# Shaping a nanobody against an NTF2 family protein

The target is a nuclear transport factor 2 (NTF2) family protein from an unclassified Mucilaginibacter, or possibly one domain of it: MKKINLLLFPVIGLAFVACNRPSAATVNTSSTKENEAIVRAAFEAFNQHDWSKMASYYAEPAVFLDPEYGTEYVNKTQKESADNHANLEKFSPDIKDSITTMIAAGDKVAIEFISSGITADKKHWKLPVSAVLTLKNGKIIKDATYYNHEK

The starting binder is a 122-residue nanobody: QVQLVESGGGSVQPGESLRLSCQASGRDIIFASMAWYRQAPGKQRELVARITLGGGAKYGDSAWGRFTISRDNTRNTVYLQMTSLNVEDTAVYYCNGSTDFAGALDDDDDYWGRGTQVTVSS

This is the structural model for those sequences.
């Protein structure tokens, strides 16, 4: 019996607070704090179910690793990501992602979070997730997501 | 009520191809893990192929390299393209959908079609 992993499209869209450039603070310190802020805003946009806002903080396109897609990275556009999350909302209308750990270093943000909800057909679910996000120019360019997808 | 209806089975000669279809109704397949199983006479039912919503596919040993599972969510349909068929592929082929998904805390629901016969003989 296989598990459906659709719910685990990583969610990571973010409110772009955008510290983009150019004349920002010192590169090391500002970049790390800005990357953290971007990732936290993404979880906020996800939890508001604002899928277009969430998707807007990814590069166009970005690359994704997710057990739902198999063992290889795949490219997805912002529109594809927003549409996938709209379908995820149909599956679990109250889906919520709660960060439990965040570590930013260099161009990377590593996170642990709990994804949870009740599906439209009343199935309860809760899933621990780990992800490593790579950011460039204030956008998420790579999203590598890991979770147990077998029972 | 969820229903899964298989079609495309039939009799073919070794080396030929068939495409099976599974039409779902009563539920949108975008919410389900979909699979093909088969059962030959006197044998246990075995996994042929499974596909997630994201397109991740896994194949049973007997199908690897010869069969391809795919889904068309706009038609609510799952396919099994079978090539290079041989006599050991003779079986009833069943479509399956499952609500067993990552993080599920409740019991799974499984849905099964009635099956379609594939017969490979010379």
């Amino acid at each position: 019996m296989k598990k459906i992993n659709l719910l685990l499209f990583p969610v990571i869209g973010l409110a772009f607070v955008a510290c983009n450039r150019p004349s920002a603070a010192t590169v090391n310190t500002s970049s790390t704090k800005e990357n953290e802020a971007i990732v936290r805003a993404a979880f906020e946009a996800f939890n508001q179910h604002d899928w277009s806002k969430m998707a807007s903080y990814y590069a166009e396109p970005a690359v994704f690793l997710d057990p739902e897609y198999g063992t290889e990275y795949v490219n997805k556009t912002q529109k594809e990501s927003a549409d996938n999350h709209a379908n995820l909302e149909k599956f679990s209308p109250d889906i919520k992602d709660s960060i439990t750990t965040m570590i930013a270093a260099g161009d990377k943000v590593a996170i642990e979070f709990i994804s949870s909800g009740i599906t439209a057909d009343k199935k309860h679910w809760k899933l621990p997730v780990s992800a490593v996000l790579t950011l460039k120019n204030g956008k998420i360019i790579k999203d590598a997501t890991y979770y147990n997808h077998e029972k | 009520q969820v229903q899964l209806v298989e079609s495309g089975g039939g009799s073919v000669q070794p080396g030929e191809s068939l495409r099976l279809s599974c039409q779902a109704s009563g539920r949108d397949i975008i919410f389900a893990s979909m699979a093909w199983y088969r059962q030959a006479p006197g044998k246990q039912r075995e996994l042929v192929a499974r596909i997630t919503l994201g397109g991740g596919a896994k194949y049973g040993d007997s199908a690897w390299g010869r069969f391809t599972i795919s889904r068309d969510n706009t038609r609510n349909t799952v396919y099994l393209q079978m090539t290079s068929l041989n006599v050991e592929d003779t079986a009833v082929y069943y479509c399956n959908g499952s609500t067993d998904f990552a993080g599920a805390l409740d019991d799974d629901d499984d849905y099964w079609g009635r099956g379609t016969q594939v017969t490979v003989s010379s």

The site has a helical side, with target residues E68, K90 and F91, and a strand-and-loop stretch from T119 to L127, with the target's C-terminal tail nearby. The nanobody's three binding loops share it: CDR1 meets K90, F91 and D121, CDR2 hydrogen-bonds to E68, and CDR3 runs along the strand. Numbering is sequential along each chain, not by an antibody scheme.

All structures and binding effects here are computed predictions, not laboratory measurements. Each step makes replacements in the parent sequence, meaning the best design so far.

## CDR3 and CDR1, from the strand to target F91

Step 1 combines F31D, T99V and G103E. Binder F31 rests on target K90 and F91, T99 grazes target K123, and G103 pairs its backbone with target K126. Carrying these replacements, the nanobody is predicted to bind far more weakly than the parent sequence. No reliable pose emerges, so contacts cannot explain the drop.

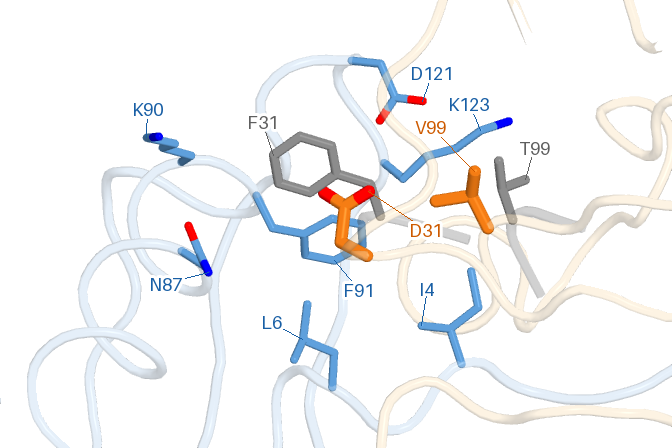
F31D and T99V overlaid on the parent's pose near target K90, F91 and K123, with old side chains gray, new ones orange and target residues blue. These views use one predicted model apiece and draw its polar contacts as dashes; the text counts only contacts that most of the models share.

Step 2 makes S98D, L105V and D110E. Of the old residues, only L105 steadily engages the target, lying against H124 and W125 and bonding to the H124 backbone. Predicted affinity stands about level with that of the parent sequence. Valine keeps those contacts, which may be why little changes.

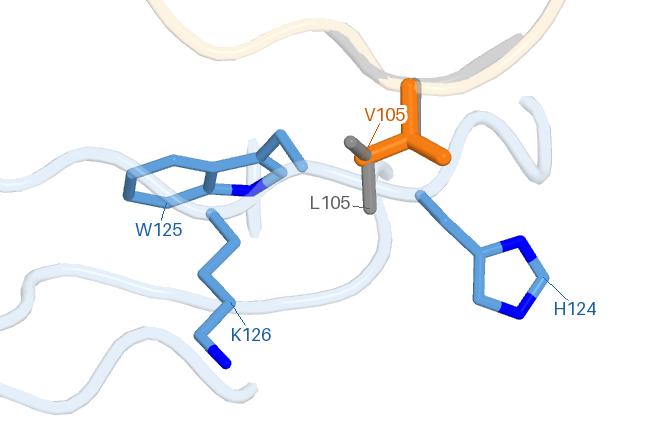
L105V beside target H124, W125 and K126.

Step 3 tries S98V, L105F and D108L, revisiting two of those positions and adding D108, which brushes target K151. The combination greatly weakens predicted binding. The binder has no dependable placement; phenylalanine might crowd the strand, but its effect is not isolated.

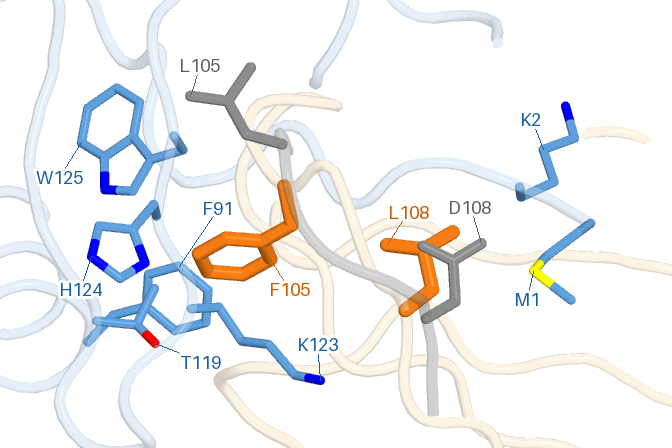
L105F and D108L overlaid on the parent's pose near target K123, H124 and W125.

Step 4 tests L105V alone, at the contact with target H124 and W125. Against the parent sequence, the prediction is roughly a tie. Packing and backbone bonding again survive, suggesting that the smaller side chain is enough.

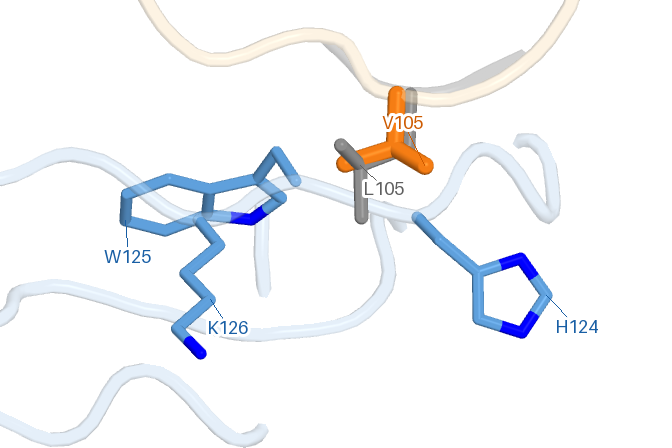
L105V with target H124, W125 and K126.

Step 5, F31W, enlarges the ring lying on target K90 and F91. With it, the nanobody is expected to bind much like the parent sequence. Tryptophan finds no lasting contact, but the pose shifts and binder I30 and A32 reach target F91, perhaps compensating.

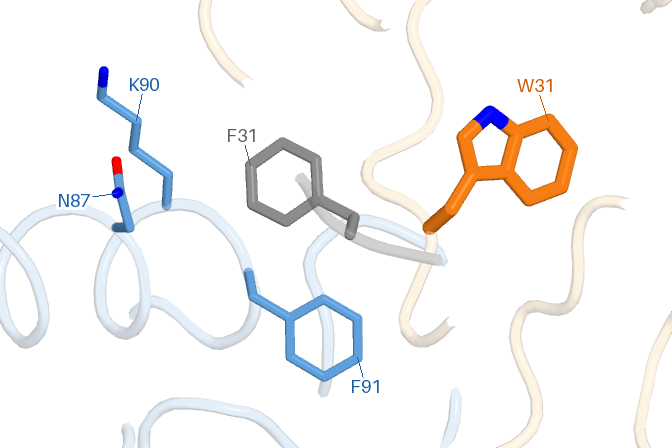
F31W near target N87, K90 and F91.

Step 6, A104W, replaces an alanine that lightly touches target H124, W125 and K151. Computed affinity falls far below that of the parent sequence. There is no trustworthy pose to inspect, though so large a ring plausibly lacks room beside the strand.

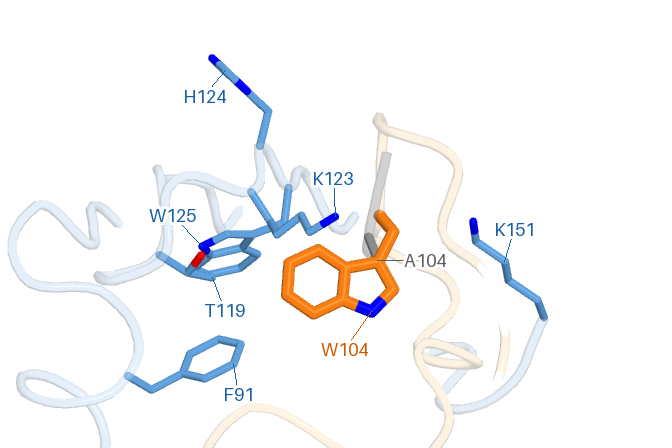
A104W near target H124, W125 and K151.

## CDR2 at target E68, and CDR1 near target D121

Step 7 pairs F31M with T52H. Binder F31 touches target K90 and F91, while T52 hydrogen-bonds to the backbone of target E68. The pair has little effect on predicted binding. In a shifted pose, histidine meets target H149, methionine has no steady partner, and binder A32 covers target F91. Binder R27 loses its salt bridge to target D121, so gains and losses may balance.

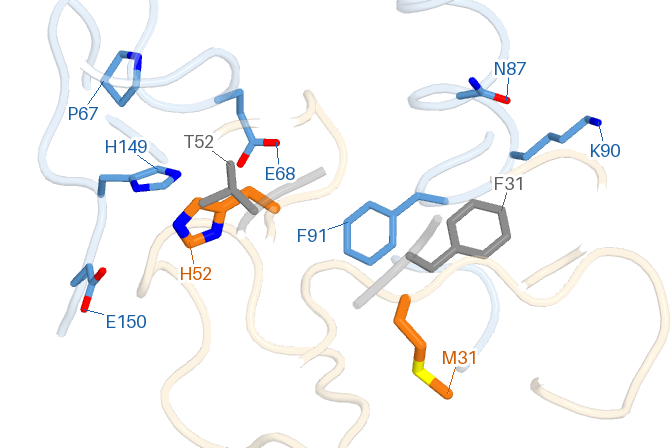
T52H and F31M with target E68, F91 and H149.

Step 8 brings R27K, F31W and T52P, at the contacts with target D121, K90 and F91, and E68. Compared with the variant, the parent sequence has a large predicted advantage. No clear pose is found. Since F31W was tolerated alone, one suspect is proline, which lacks threonine's hydroxyl and constrains the backbone.

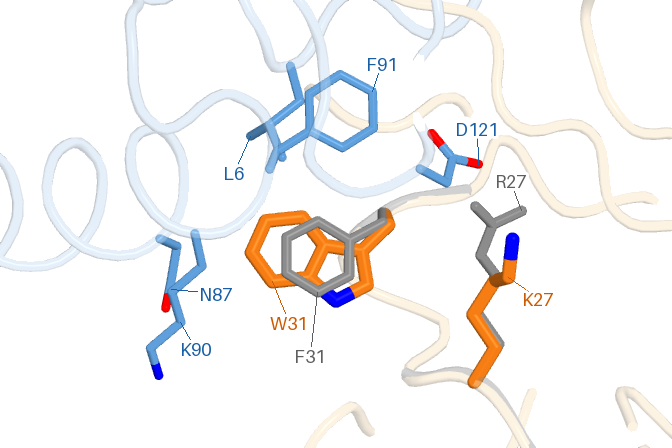
F31W and R27K overlaid on the parent's pose near target K90, F91 and D121.

Step 9, T52D, changes only the threonine bonded to target E68. Carrying it, the nanobody is predicted to be a weaker binder than the parent sequence. Aspartate touches and hydrogen-bonds to target H149, but sits close to the negative charge of E68. Repulsion is the likely cost, consistent with the tolerance for histidine here.

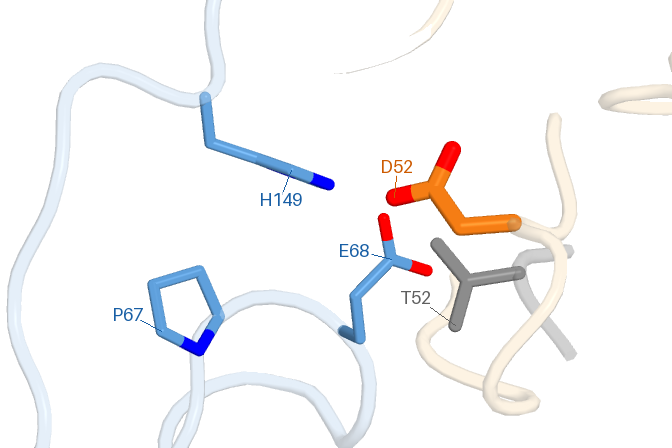
T52D beside target P67, E68 and H149.

Step 10, F31Y, adds a hydroxyl to the ring against target K90 and F91. Modelled affinity stays about level with that of the parent sequence. Tyrosine holds no steady contact, binder A32 again meets target F91, and the binder's R27 salt bridge disappears. Neither that bridge nor the original ring seems essential.

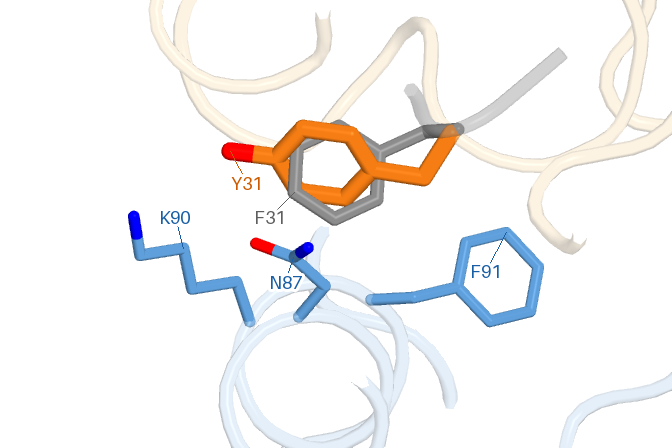
F31Y near target N87, K90 and F91.

Step 11, I29L, alters a residue with no stable target contact. It improves predicted binding, and the variant becomes the parent sequence. Leucine settles against target D121 and the pose shifts: binder I30 and A32 take over target F91 from F31, and framework N73 reaches target N87. Moving the side chain's branch point apparently lets CDR1 sit more favorably.

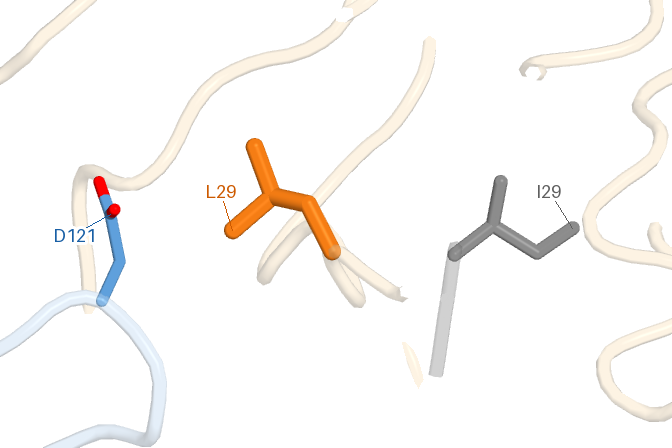
I29L beside target D121, with the old binder overlaid on the new pose.

## The helical patch around target Y69 and F91

Step 12, G54S, adds a side chain where the binder's backbone bonds to target E68. Against the new parent sequence, the computed result is about even. Serine keeps that bond, hydrogen-bonds to target E68 and N84, and touches Y69. Binder G55 loses its backbone bond to target E68, possibly offsetting the gains.

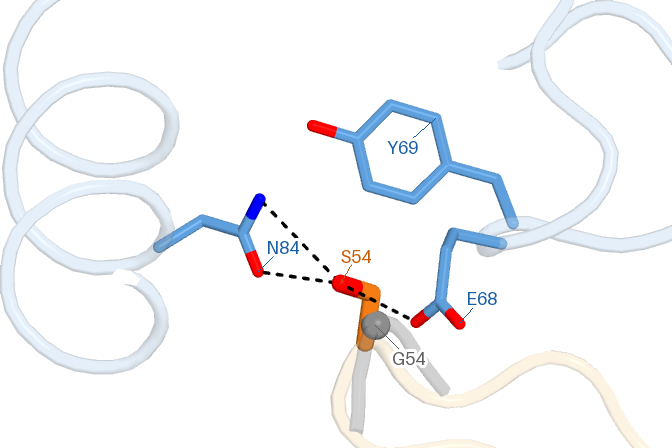
G54S with target E68, Y69 and N84.

Step 13 combines L53V and F101T. Both old residues press on target F91, and F101 also meets target W125. With this pair, the nanobody is expected to bind far more weakly than the parent sequence. Its placement is uncertain, but shrinking both side chains probably removes hydrophobic cover from those rings.

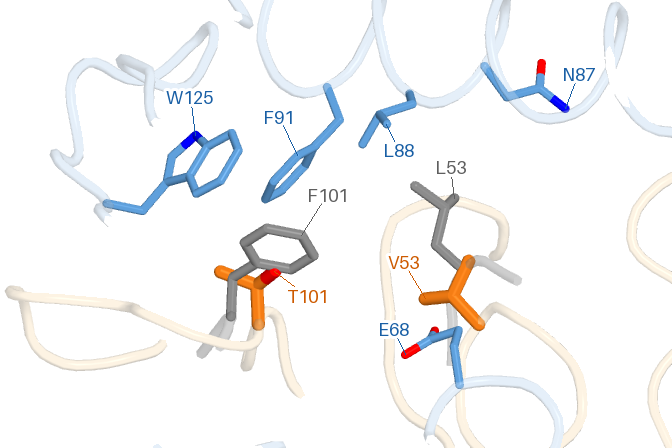
F101T and L53V near target L88, F91 and W125.

Step 14 makes L53Q, G54N and G103E. The leucine lies on target F91, and the glycines bond through their backbones to target E68 and K126, respectively. Predicted affinity stands far below that of the parent sequence. Asparagine gains contacts around target Y69, N84 and N87, but glutamine only skims F91 and glutamate loses the K126 pairing. Either loss could matter.

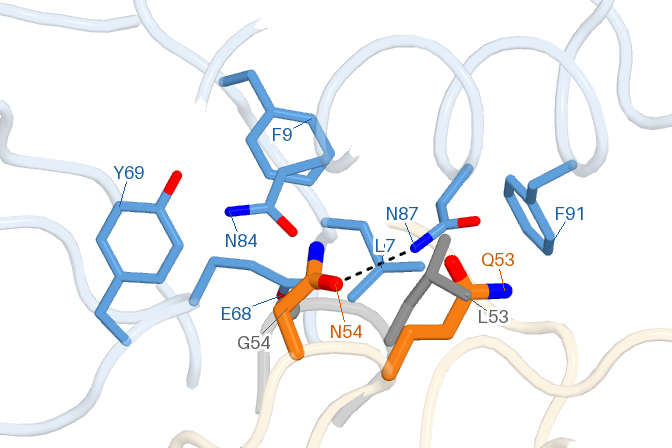
G54N and L53Q with target E68, Y69, N84, N87 and F91.

Step 15 pairs I30L with F101M. Binder I30 touches target K90 and F91, and F101 touches target F91 and W125. The pair improves predicted binding, and both replacements join the parent sequence. Leucine now lies against target N87 and K90, while methionine keeps both aromatic partners. Its flexible, nonpolar chain may fit them better, though neither replacement is tested alone.

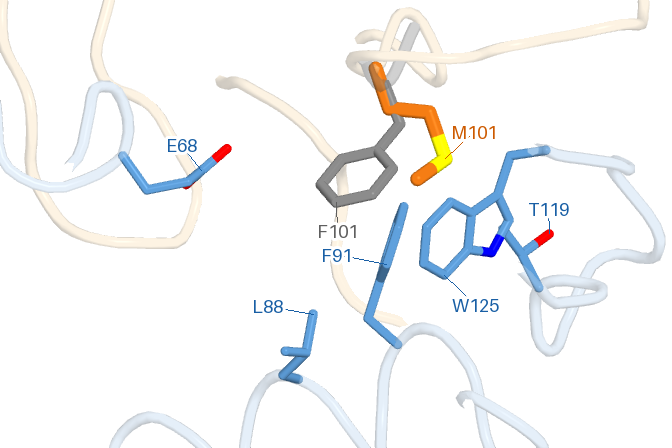
F101M among target L88, F91, T119 and W125.

## Target D121, H124 and the wider interface

Step 16 makes L29I and D106I. Binder L29 rests on target A120 and D121; D106 touches target K123 and hydrogen-bonds to H124 and K151. Variant versus parent sequence, the prediction strongly favors the parent. The pose shifts, I29 only grazes target D121, I106 has no steady partner, and binder L105 loses its pairing with target H124. Undoing step 11 and removing a polar anchor may both contribute.

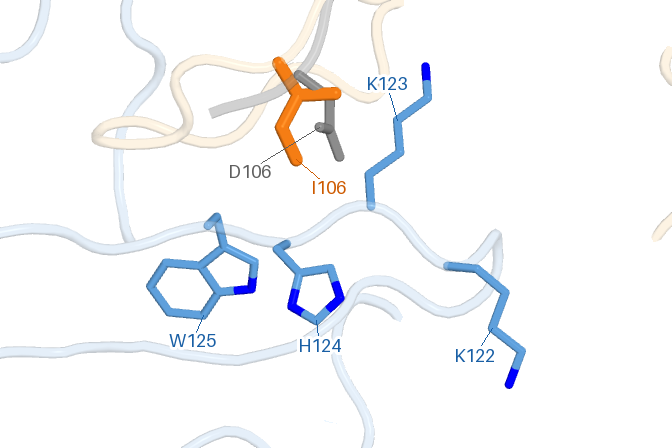
D106I near target K122, K123, H124 and W125.

Step 17 tries L29A and L105D, replacing the leucines on target A120 and D121 and on target H124 and W125. Carrying both, the nanobody is predicted to bind more weakly than the parent sequence. Alanine makes no lasting contact, and aspartate merely brushes target H124. Lost packing or extra charge in an already acidic CDR3 could be responsible.

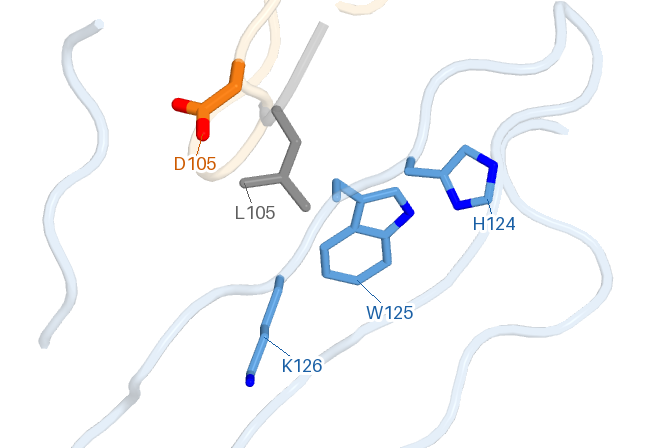
L105D beside target H124, W125 and K126.

Step 18 combines D28L, G54L and L105N. Binder D28 grazes target K90, G54 bonds to target E68, and L105 lies along target H124 and W125. Predicted affinity rises above that of the parent sequence, and all three replacements are kept. Binder L28 takes over target D121 from L29. L54 retains its backbone bond and nestles against target E68, Y69, N84 and L88. This added packing may outweigh the loosening at binder N105, which scarcely reaches target H124, but the effects cannot be separated.

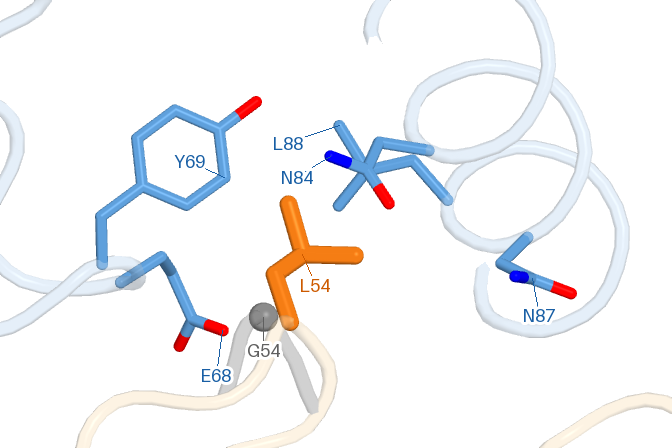
G54L among target E68, Y69, N84, N87 and L88.

## The whole interface

The best design comes from step 18 and carries D28L, I29L, I30L, G54L, F101M and L105N. Its interface is modelled with confidence, and it is predicted to bind far better than the starting nanobody.

Its sequence is: QVQLVESGGGSVQPGESLRLSCQASGRLLLFASMAWYRQAPGKQRELVARITLLGGAKYGDSAWGRFTISRDNTRNTVYLQMTSLNVEDTAVYYCNGSTDMAGANDDDDDYWGRGTQVTVSS

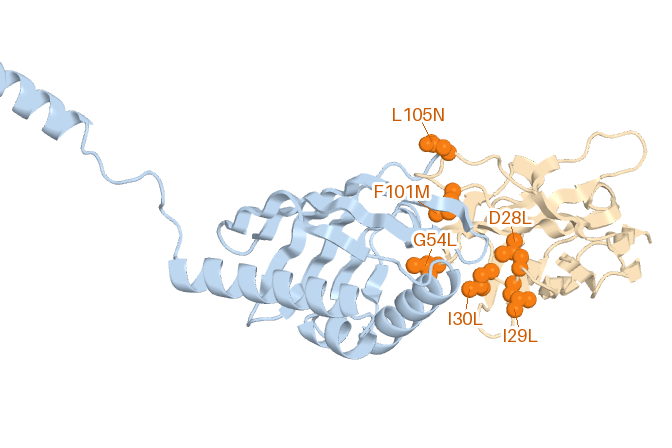
The final complex, with the target pale blue, the binder pale orange and side chains that differ from the start as orange spheres.

The predictions favor hydrophobic cover for target L88, F91 and W125, supplied by binder L30, A32, L53 and M101. They also favor leucine in CDR1 near target D121, where I29L is the only gain traced to a single replacement. At binder position 54, leucine against target Y69 and L88 is part of an improved design, whereas serine's polar contacts bring no clear benefit.

Around this packing, the favored designs keep their polar anchors: T52 and the CDR2 backbone bonded to target E68, G103 paired with target K126, and the acidic D106 and D108 beside target K123 and K151. Binder position 31 accepts several large, uncharged side chains, and 105 accepts valine or, in combination, asparagine.

The predictions argue against a negative charge at binder position 52 and a bulky ring at 104. With less certainty, because these changes come only in combinations, they also disfavor proline at 52, smaller or more polar residues such as valine or glutamine at 53 and threonine at 101, glutamate at 103, phenylalanine or aspartate at 105, and a nonpolar residue at 106.